# Reading an antibody interface with LeuO

LeuO is a helix-turn-helix transcriptional regulator from Pseudomonadota bacteria. The sequence used here may represent one domain of it: MTDLCKLDLNLLKAFVVLLDECNVSRSAQRLSVTQPAMSGILNRLRESFNDPLFVRVQHGMQPTDRAIELGKIARQILTDTPLSTNTPQQAGCLK

The binder is an antibody Fv that starts as: VH: EVQLEQSGAELMKPGASVKISCKATGYTSTAYDMEWIKQRPGHSLEWIGEIDSDENKIYYNEKVKGKVTFTADASSNTAYMQLSSLTSEDSAVYYCARIYGGRYYWGQGTTLTVSS VL: DIELTQSPATLSVTPGDSVSLSCRASQSVSSNLHWYQQKSHESPRLLIKYADTLLSGIPSRFSGSGSGTDFTLSINSVETEDFGVYFCQQIKGGPSTFGGGTKLDIK

The predicted pose of the binder on its target:
């Protein structure tokens, strides 16, 4: 499994937006990308984590348990990265 | 700032139909998701269903199948819920709600009273 | 449908007490459980999403815990503004459902 610390910060930001919206169309709008580009980003995230991250249920798109846990880590990394991707916490994620 | 403004209270007779509106402001988007929730006095909240913009799908709670119809007008940023064949069991406060930016916004509620 | 059973139905406390409210699901909902506060004549207010994530602007005296079938909303040092009804909501499967609520009254 690819560690969160090895992801591009733009992918990590996109993951957090997907968690906030639980909706590809709204996520694409927030990130100012096309819906196909957002779907491609989601597919890259799925491959990186080897997890669906979001599944279709009766009332829409819902994060998996793995996605919820990864989201807590992702938000912490983004909060701790004020200027660039280089922070000590990213090295700690490999542990 | 996102706000959901619902249409005003309705007093209806059994057998009639009513359409409740929910207008979103402070938010511009081509994705117009909306959920609807019912709360009868002294009871818990009941999920009625939703419009999901991703697949342009509408989901209804099986308990309200045939009673409720959802529509939306993107040009006015307004969602609608129509209730048909009203009975006294339809008397409740009805809420619209939506997720935006990780927050869950609720309308102020629309009180529906159905009495003979 | 997944049933949520909240207990107790009513809880009377003195301001300053710490309390725990229970929500039990009829089957696992993993972490897909939200907590709401509803005061008299108001729409519900989301306090906690995904079992334990406190929303911005909600006082830190509120916290959530649990996974699977057993969930707890805790209020550390209840204040007078906290009384009202608390609902849990599952968003895991089937139609989304809510618990029956716990009314928090001031003694």
């Amino acid at each position: 499994m690819t560690d969160l610390c090895k992801l591009d910060l733009n992918l990590l930001k996109a993951f957090v937006v997907l968690l906030d919206e639980c909706n590809v169309s709204r996520s694409a709008q927030r990130l100012s990308v096309t819906q196909p580009a957002m779907s491609g980003i989601l597919n890259r995230l799925r491959e990186s984590f080897n997890d669906p991250l979001f599944v279709r249920v009766q009332h829409g798109m819902q994060p998996t348990d793995r996605a919820i846990e990864l989201g807590k880590i992702a938000r912490q990394i983004l909060t701790d990265t004020p200027l660039s991707t280089n922070t000590p916490q990213q090295a700690g994620c490999l542990k | 700032e996102v706000q959901l403004e619902q249409s005003g209270a309705e007093l209806m007779k059994p057998g009639a139909s009513v359409k409740i509106s929910c207008k979103a402001t402070g938010y511009t988007s081509t994705a117009y998701d909306m959920e609807w929730i019912k709360q009868r006095p002294g009871h818990s909240l009941e999920w009625i269903g939703e419009i999901d913009s991703d697949e342009n799908k509408i989901y209804y709670n099986e308990k309200v199948k045939g009673k409720v119809t959802f529509t939306a007008d993107a040009s006015s940023n307004t969602a609608y819920m129509q209730l048909s064949s009203l009975t006294s069991e339809d008397s409740a406060v009805y809420y619209c709600a939506r997720i935006y930016g990780g927050r869950y916004y609720w309308g102020q509620g629309t009180t529906l009273t159905v009495s003979s | 449908d997944i049933e949520l059973t909240q207990s107790p139905a009513t809880l009377s406390v003195t301001p300053g007490d710490s309390v725990s409210l229970s929500c039990r699901a009829s089957q696992s909902v993993s972490s897909n459980l939200h907590w709401y506060q509803q005061k008299s004549h108001e729409s519900p207010r989301l306090l906690i999403k995904y079992a334990d994530t406190l929303l911005s602007g909600i006082p830190s005296r509120f916290s959530g815990s649990g996974s699977g079938t057993d969930f707890t909303l805790s209020i550390n040092s209840v204040e007078t503004e906290d009384f009202g009804v608390y609902f849990c909501q599952q968003i895991k499967g089937g139609p989304s459902t809510f618990g029956g609520g716990t009314k928090l009254d001031i003694k």

The site includes a largely helical stretch from Asp20 to Arg30, strands and a loop from Arg56 to Pro63, and a helical face from Asp65 to Arg75.

Binder residues carry H: for the heavy chain or L: for the light, target residues have no prefix, and numbering is sequential along each chain. All structures and binding changes here come from computation, not experiment. Each mutant is built on and compared with the baseline, the best design so far.

## 1. H:G101A and L:K92V

The backbone of H:Gly101 in CDR-H3 hydrogen-bonds to Glu21, while L:Lys92 in CDR-L3 grazes Gln62. Is the predicted effect of these substitutions on affinity positive, negative or null?

Negative, so the baseline stays. The mutant cannot be placed reliably on the target, leaving no contacts to explain the loss.

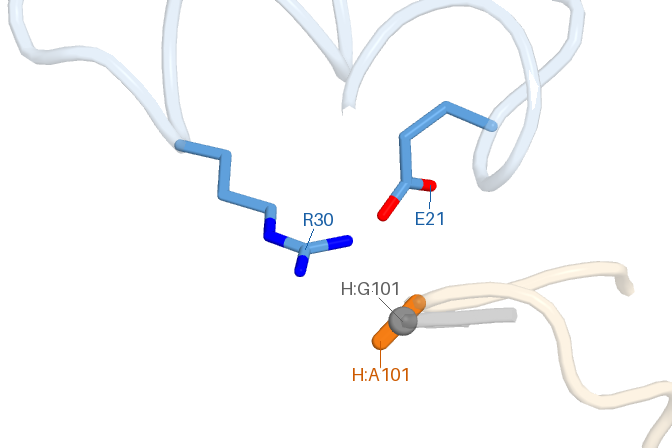
H:G101A near Glu21 and Arg30, with the old side chain gray, the new one orange and target residues blue. The close-ups each come from a single predicted structure, whose polar contacts are dashed; the text goes by what most predictions agree on, which may be fewer bonds.

## 2. L:I91T

L:Ile91 in CDR-L3 hydrogen-bonds to Gln62 through its backbone. True or false: threonine here is predicted to outperform the baseline?

True, and the substitution is kept. L:Thr91 hydrogen-bonds to Gln62, rests against His59 and bonds to it through its own backbone. A smaller, polar residue may settle more easily beside this polar loop.

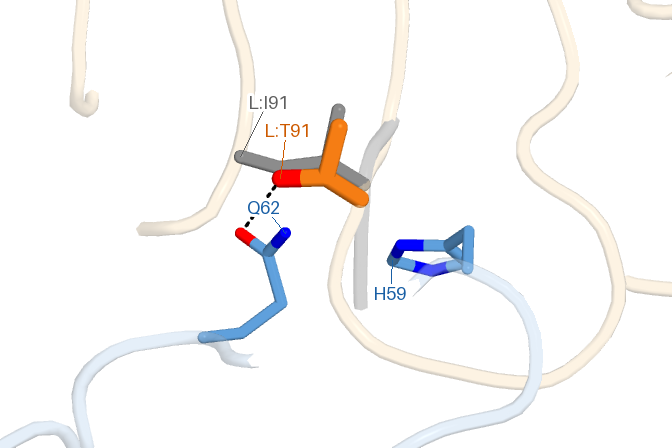
L:I91T beside His59 and Gln62.

## 3. H:D33N

H:Asp33 in CDR-H1 hydrogen-bonds to Asn23 and lies against Arg26, forming a salt bridge. Does asparagine raise predicted binding?

It lowers it, so aspartate stays. H:Asn33 hydrogen-bonds to both partners but has no charge for a salt bridge, and H:Asp54 also loses its bridge to Arg56. Hydrogen bonds apparently cannot replace the charge pairing.

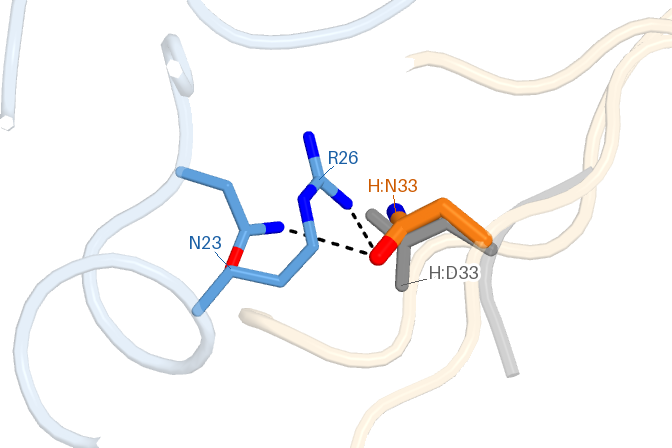
H:D33N beside Asn23 and Arg26.

## 4. H:S53T, L:N32K and L:T91I

H:Ser53 in CDR-H2 brushes Asn23 and Ser25, L:Asn32 in CDR-L1 skims Gln62, Pro63, Asp65 and Ile68, and L:Thr91 bonds to His59 and Gln62. Does predicted binding go down when all three change?

No, it stays about level, and the baseline stands. H:Thr53 makes no lasting contact, while L:Lys32 bonds to Gln62 and the Pro63 backbone and meets Ile68. L:Ile91 still touches both partners but loses the His59 hydrogen bond, and some polar contacts vanish elsewhere. Gains and losses may cancel.

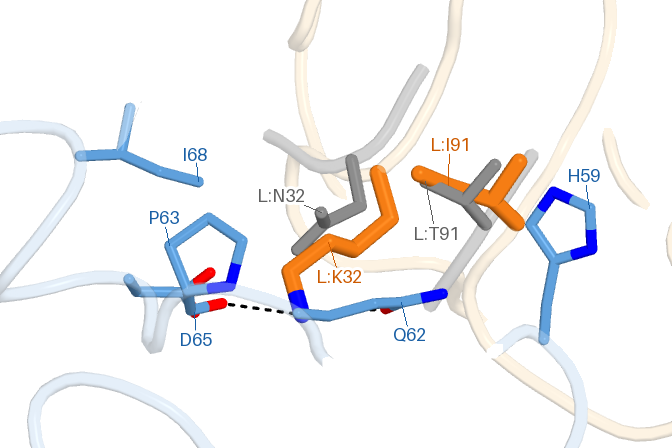
L:N32K and L:T91I among His59, Gln62, Pro63, Asp65 and Ile68.

## 5. H:Y59R

H:Tyr59 in CDR-H2 lies along the target's Gln58, His59 and Gly60. Is arginine expected to bind better?

No, about the same, so tyrosine stays. H:Arg59 sits near the likewise positive Arg56, and light-chain hydrogen bonds to His59 disappear. A new bond from H:Trp47 to His59 may help compensate.

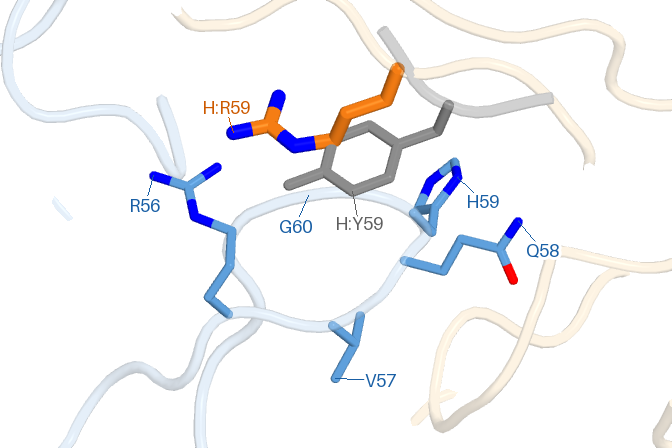
H:Y59R beside the target stretch from Arg56 to Gly60.

## 6. H:D33L and L:G93D

H:Asp33 engages Asn23 and Arg26, while L:Gly93 in CDR-L3 just reaches His59. Do these substitutions bring a predicted gain, loss or no change?

A large loss, and neither is kept. No dependable bound structure emerges. Leucine cannot pair with the charge of Arg26, which fits the asparagine result, but L:G93D may contribute too.

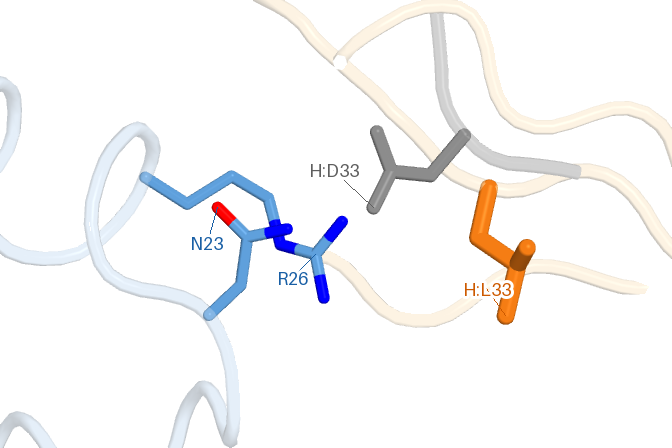
H:D33L near Asn23 and Arg26.

## 7. L:S31L, L:T53Q and L:G94F

L:Ser31 in CDR-L1 grazes Asp65 and Ile68, L:Thr53 in CDR-L2 has no consistent partner, and the backbone of L:Gly94 in CDR-L3 bonds to His59. Is the computed effect on affinity positive, negative or null?

Positive, and all three join the baseline. L:Leu31 nestles against Asp65 and Ile68, L:Gln53 bonds to the Ile68 backbone and leans on Lys72, and L:Phe94 covers Gln58 and His59. L:Thr91 trades its His59 contacts for a backbone bond to Gln62. Larger side chains probably fill unused space, though their individual shares are unknown.

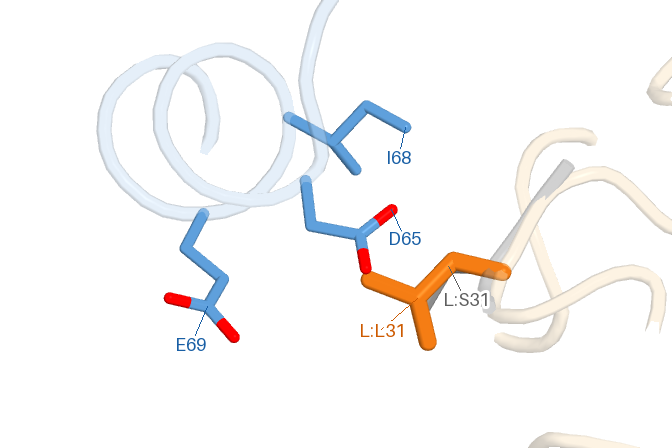
L:S31L beside Asp65, Ile68 and Glu69.

## 8. H:D54Y and L:D52S

H:Asp54 in CDR-H2 touches Asn23, hydrogen-bonds to Val24 and Ser25, and forms a salt bridge with Arg56. L:Asp52 in CDR-L2 pairs with Lys72. True or false: this mutant is predicted to outperform the baseline?

False, it underperforms and is dropped. H:Tyr54 merely rests on Ser25, and L:Ser52 hardly reaches Lys72. The lost polar contacts probably outweigh a new bridge from H:Glu55 to Arg56, but either substitution could be responsible.

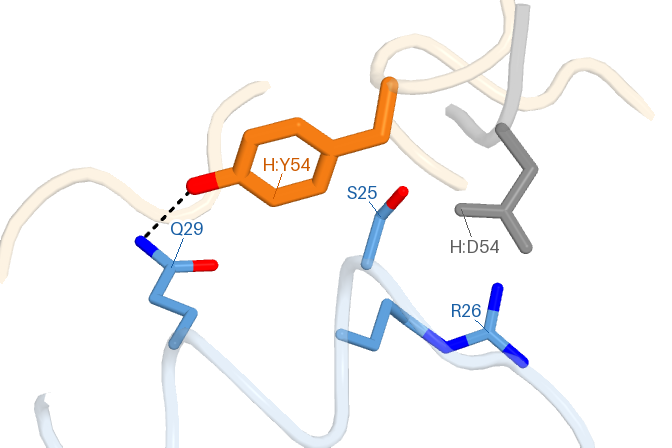
H:D54Y near Ser25, Arg26 and Gln29, with the old binder laid onto the new pose.

## 9. L:L31K

L:Leu31 sits against Asp65 and Ile68. Does lysine raise modelled binding?

It lowers it, so leucine stays. L:Lys31 ends up near Lys72 without pairing with Asp65. Lost packing is a likely cause, perhaps compounded by repulsion.

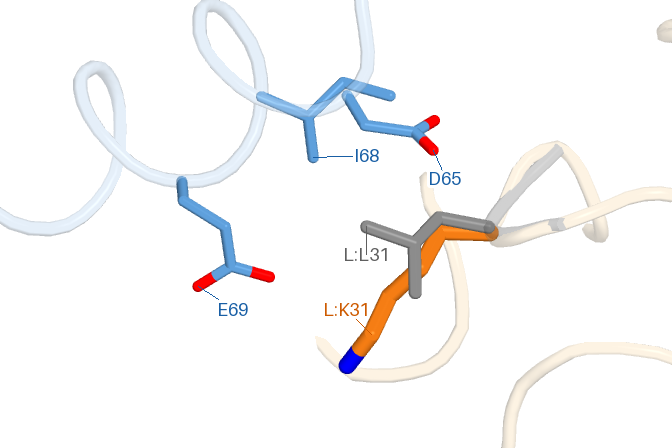
L:L31K beside Asp65, Ile68 and Glu69.

## 10. L:S30A

L:Ser30 in CDR-L1 hydrogen-bonds to Asp65. With alanine here, does predicted binding go down?

Yes, and serine is retained. L:Ala30 only skims Asp65, suggesting that the hydroxyl matters. The Arg56 salt bridge also shifts from H:Asp54 to H:Glu55.

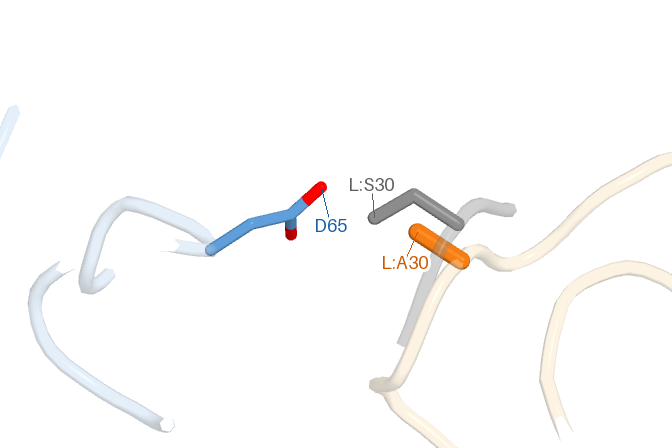
L:S30A beside Asp65.

## 11. L:Y50R

L:Tyr50 in CDR-L2 presses against Pro63 and Ile68. Is arginine expected to bind better?

No, far worse, so tyrosine stays. The mutant has no trustworthy modelled placement, but a flexible, charged side chain plausibly suits this nonpolar patch much less than a ring does.

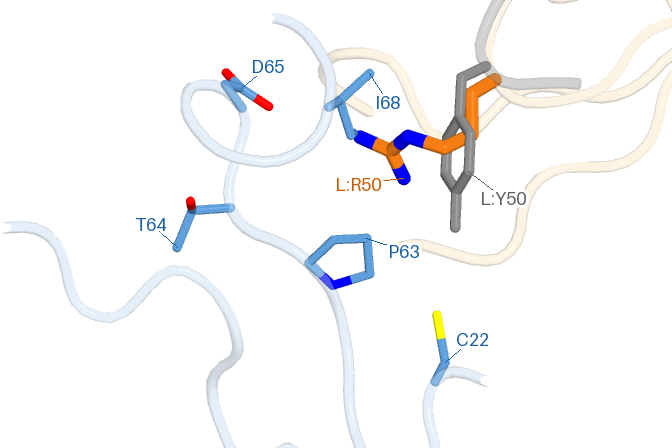
L:Y50R laid onto the earlier design's pose, near Cys22, Pro63, Asp65 and Ile68.

## 12. L:N32H

L:Asn32 makes only glancing contact with Gln62, Asp65 and Ile68. Does histidine bring a predicted gain, loss or no change?

A gain, making this the baseline. L:His32 fits against Gln62, Pro63 and Ile68 and hydrogen-bonds to the Pro63 backbone. The ring's fuller contact seems to outweigh heavy-chain hydrogen bonds lost around Asn23 to Ser25.

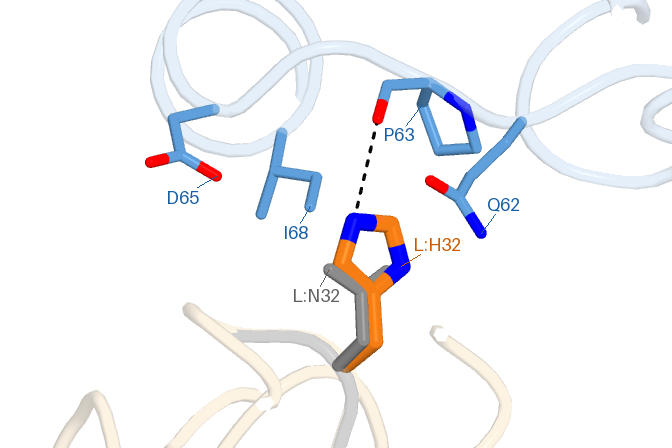
L:N32H among Gln62, Pro63, Asp65 and Ile68.

## 13. L:L31K

Now next to L:His32, L:Leu31 still rests on Asp65 and Ile68. In this setting, is lysine's predicted effect positive, negative or null?

Negative, and leucine remains. L:Lys31 only brushes Asp65, Ile68 and Glu69. Lost packing fits both lysine mutants better than repulsion from Lys72 alone.

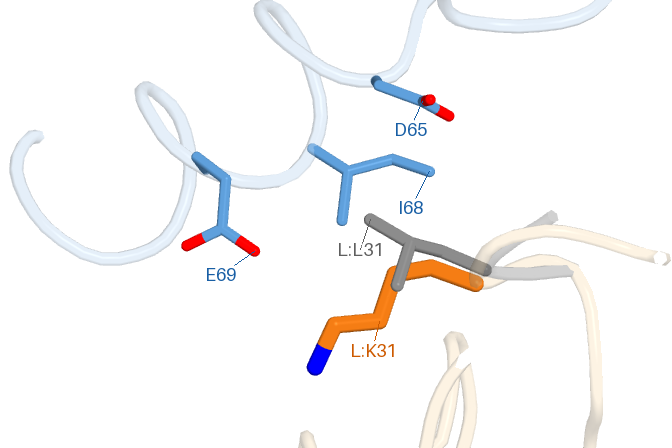
L:L31K near Asp65, Ile68 and Glu69.

## 14. H:Y59R and H:I99R

H:Tyr59 leans on the target's His59, while H:Ile99 in CDR-H3 grazes Asp20 and Glu21. True or false: arginines at both positions are predicted to outperform the baseline?

True, and both are kept. H:Arg59 retains the His59 contact and bonds to the Gln58 backbone. H:Arg99 lies against the acidic Glu21, though near the positive Arg26. H:Asp52 and H:Asp54 regain contacts around Asn23, while H:Thr30 loses its bond to Gln29. The earlier tie for H:Y59R points toward H:Arg99, but the baseline has changed since, so credit is uncertain.

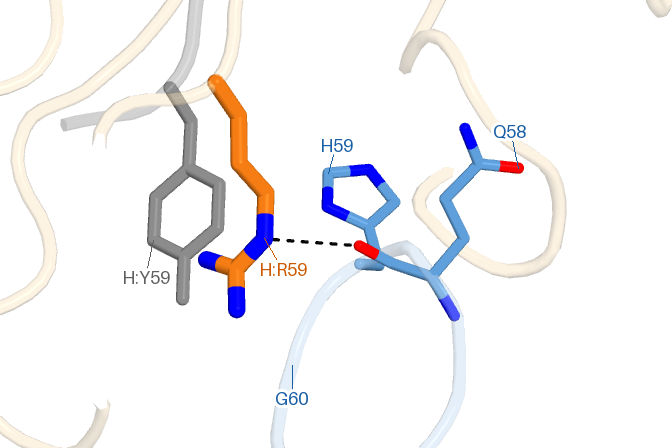
H:Y59R beside Gln58, His59 and Gly60.

## 15. H:Y27Q, H:R59Y and L:K49W

H:Tyr27 in CDR-H1 has no regular target partner, and H:Arg59 engages Gln58 and His59. Framework residue L:Lys49 pairs with Asp20 but sits near the positive Arg75. Do these substitutions raise computed binding?

They don't; binding is about flat, and none is kept. H:Gln27 stays unengaged, H:Tyr59 touches His59 without the Gln58 bond, and L:Trp49 rests against Asp20, giving up both attraction and repulsion. New bonds from H:Arg99 to the Leu19 and Asp20 backbones may help balance the losses.

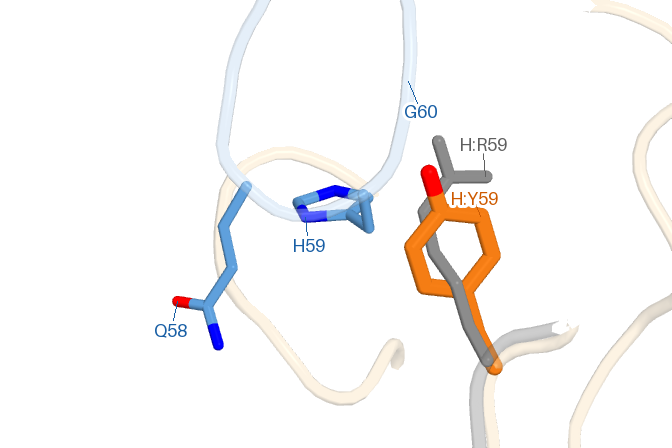
H:R59Y beside Gln58, His59 and Gly60.

## 16. L:T91G

L:Thr91 now hydrogen-bonds to Gln62 through its backbone. Does predicted binding go down with glycine?

No, it stays about level, and the baseline keeps threonine. L:Gly91 makes the same bond, which needs no side chain. Threonine's earlier advantage may have faded when its His59 contacts disappeared, or may have come from removing isoleucine's bulk.

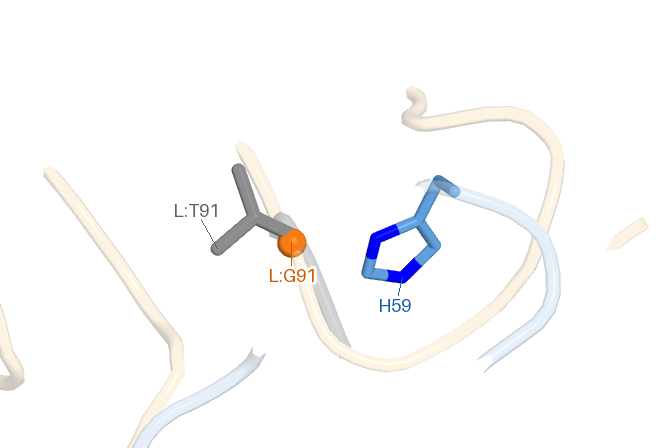
L:T91G near His59.

## What the predictions favor

The best design is mutant 14, predicted to bind far better than the start, with a confidently modelled interface. It carries H:Y59R, H:I99R, L:S31L, L:N32H, L:T53Q, L:I91T and L:G94F.

Its sequence is: VH: EVQLEQSGAELMKPGASVKISCKATGYTSTAYDMEWIKQRPGHSLEWIGEIDSDENKIRYNEKVKGKVTFTADASSNTAYMQLSSLTSEDSAVYYCARRYGGRYYWGQGTTLTVSS VL: DIELTQSPATLSVTPGDSVSLSCRASQSVSLHLHWYQQKSHESPRLLIKYADQLLSGIPSRFSGSGSGTDFTLSINSVETEDFGVYFCQQTKGFPSTFGGGTKLDIK

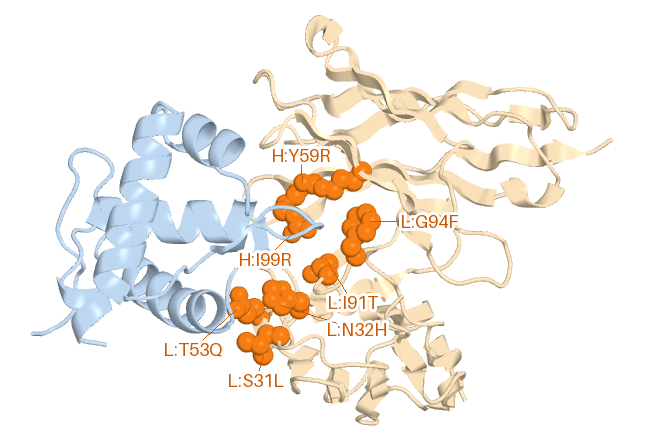
The final complex, with the target pale blue, the binder pale orange and side chains that differ from the start as orange spheres.

Around Pro63 and Ile68, the predictions favor close packing by rings and nonpolar side chains: L:Tyr50, L:His32 and L:Leu31, with the hydroxyl of L:Ser30 reaching Asp65. They also favor acids opposite the target's basic residues, most clearly H:Asp33 at Arg26, with joint evidence for H:Asp54 at Arg56 and L:Asp52 at Lys72.

L:Phe94 and H:Arg59 at the Gln58–His59 loop, L:Gln53 at Ile68 and Lys72, and H:Arg99 at Glu21 are favored only as parts of combinations. L:Thr91 ends up contributing through its backbone and can give way to glycine.

For predicted binding, avoid neutralizing H:Asp33, replacing H:Asp54 and L:Asp52 together, or removing the L:Ser30 hydroxyl. Avoid also swapping L:Leu31 or L:Tyr50 for a long, positive side chain, even with target acids nearby.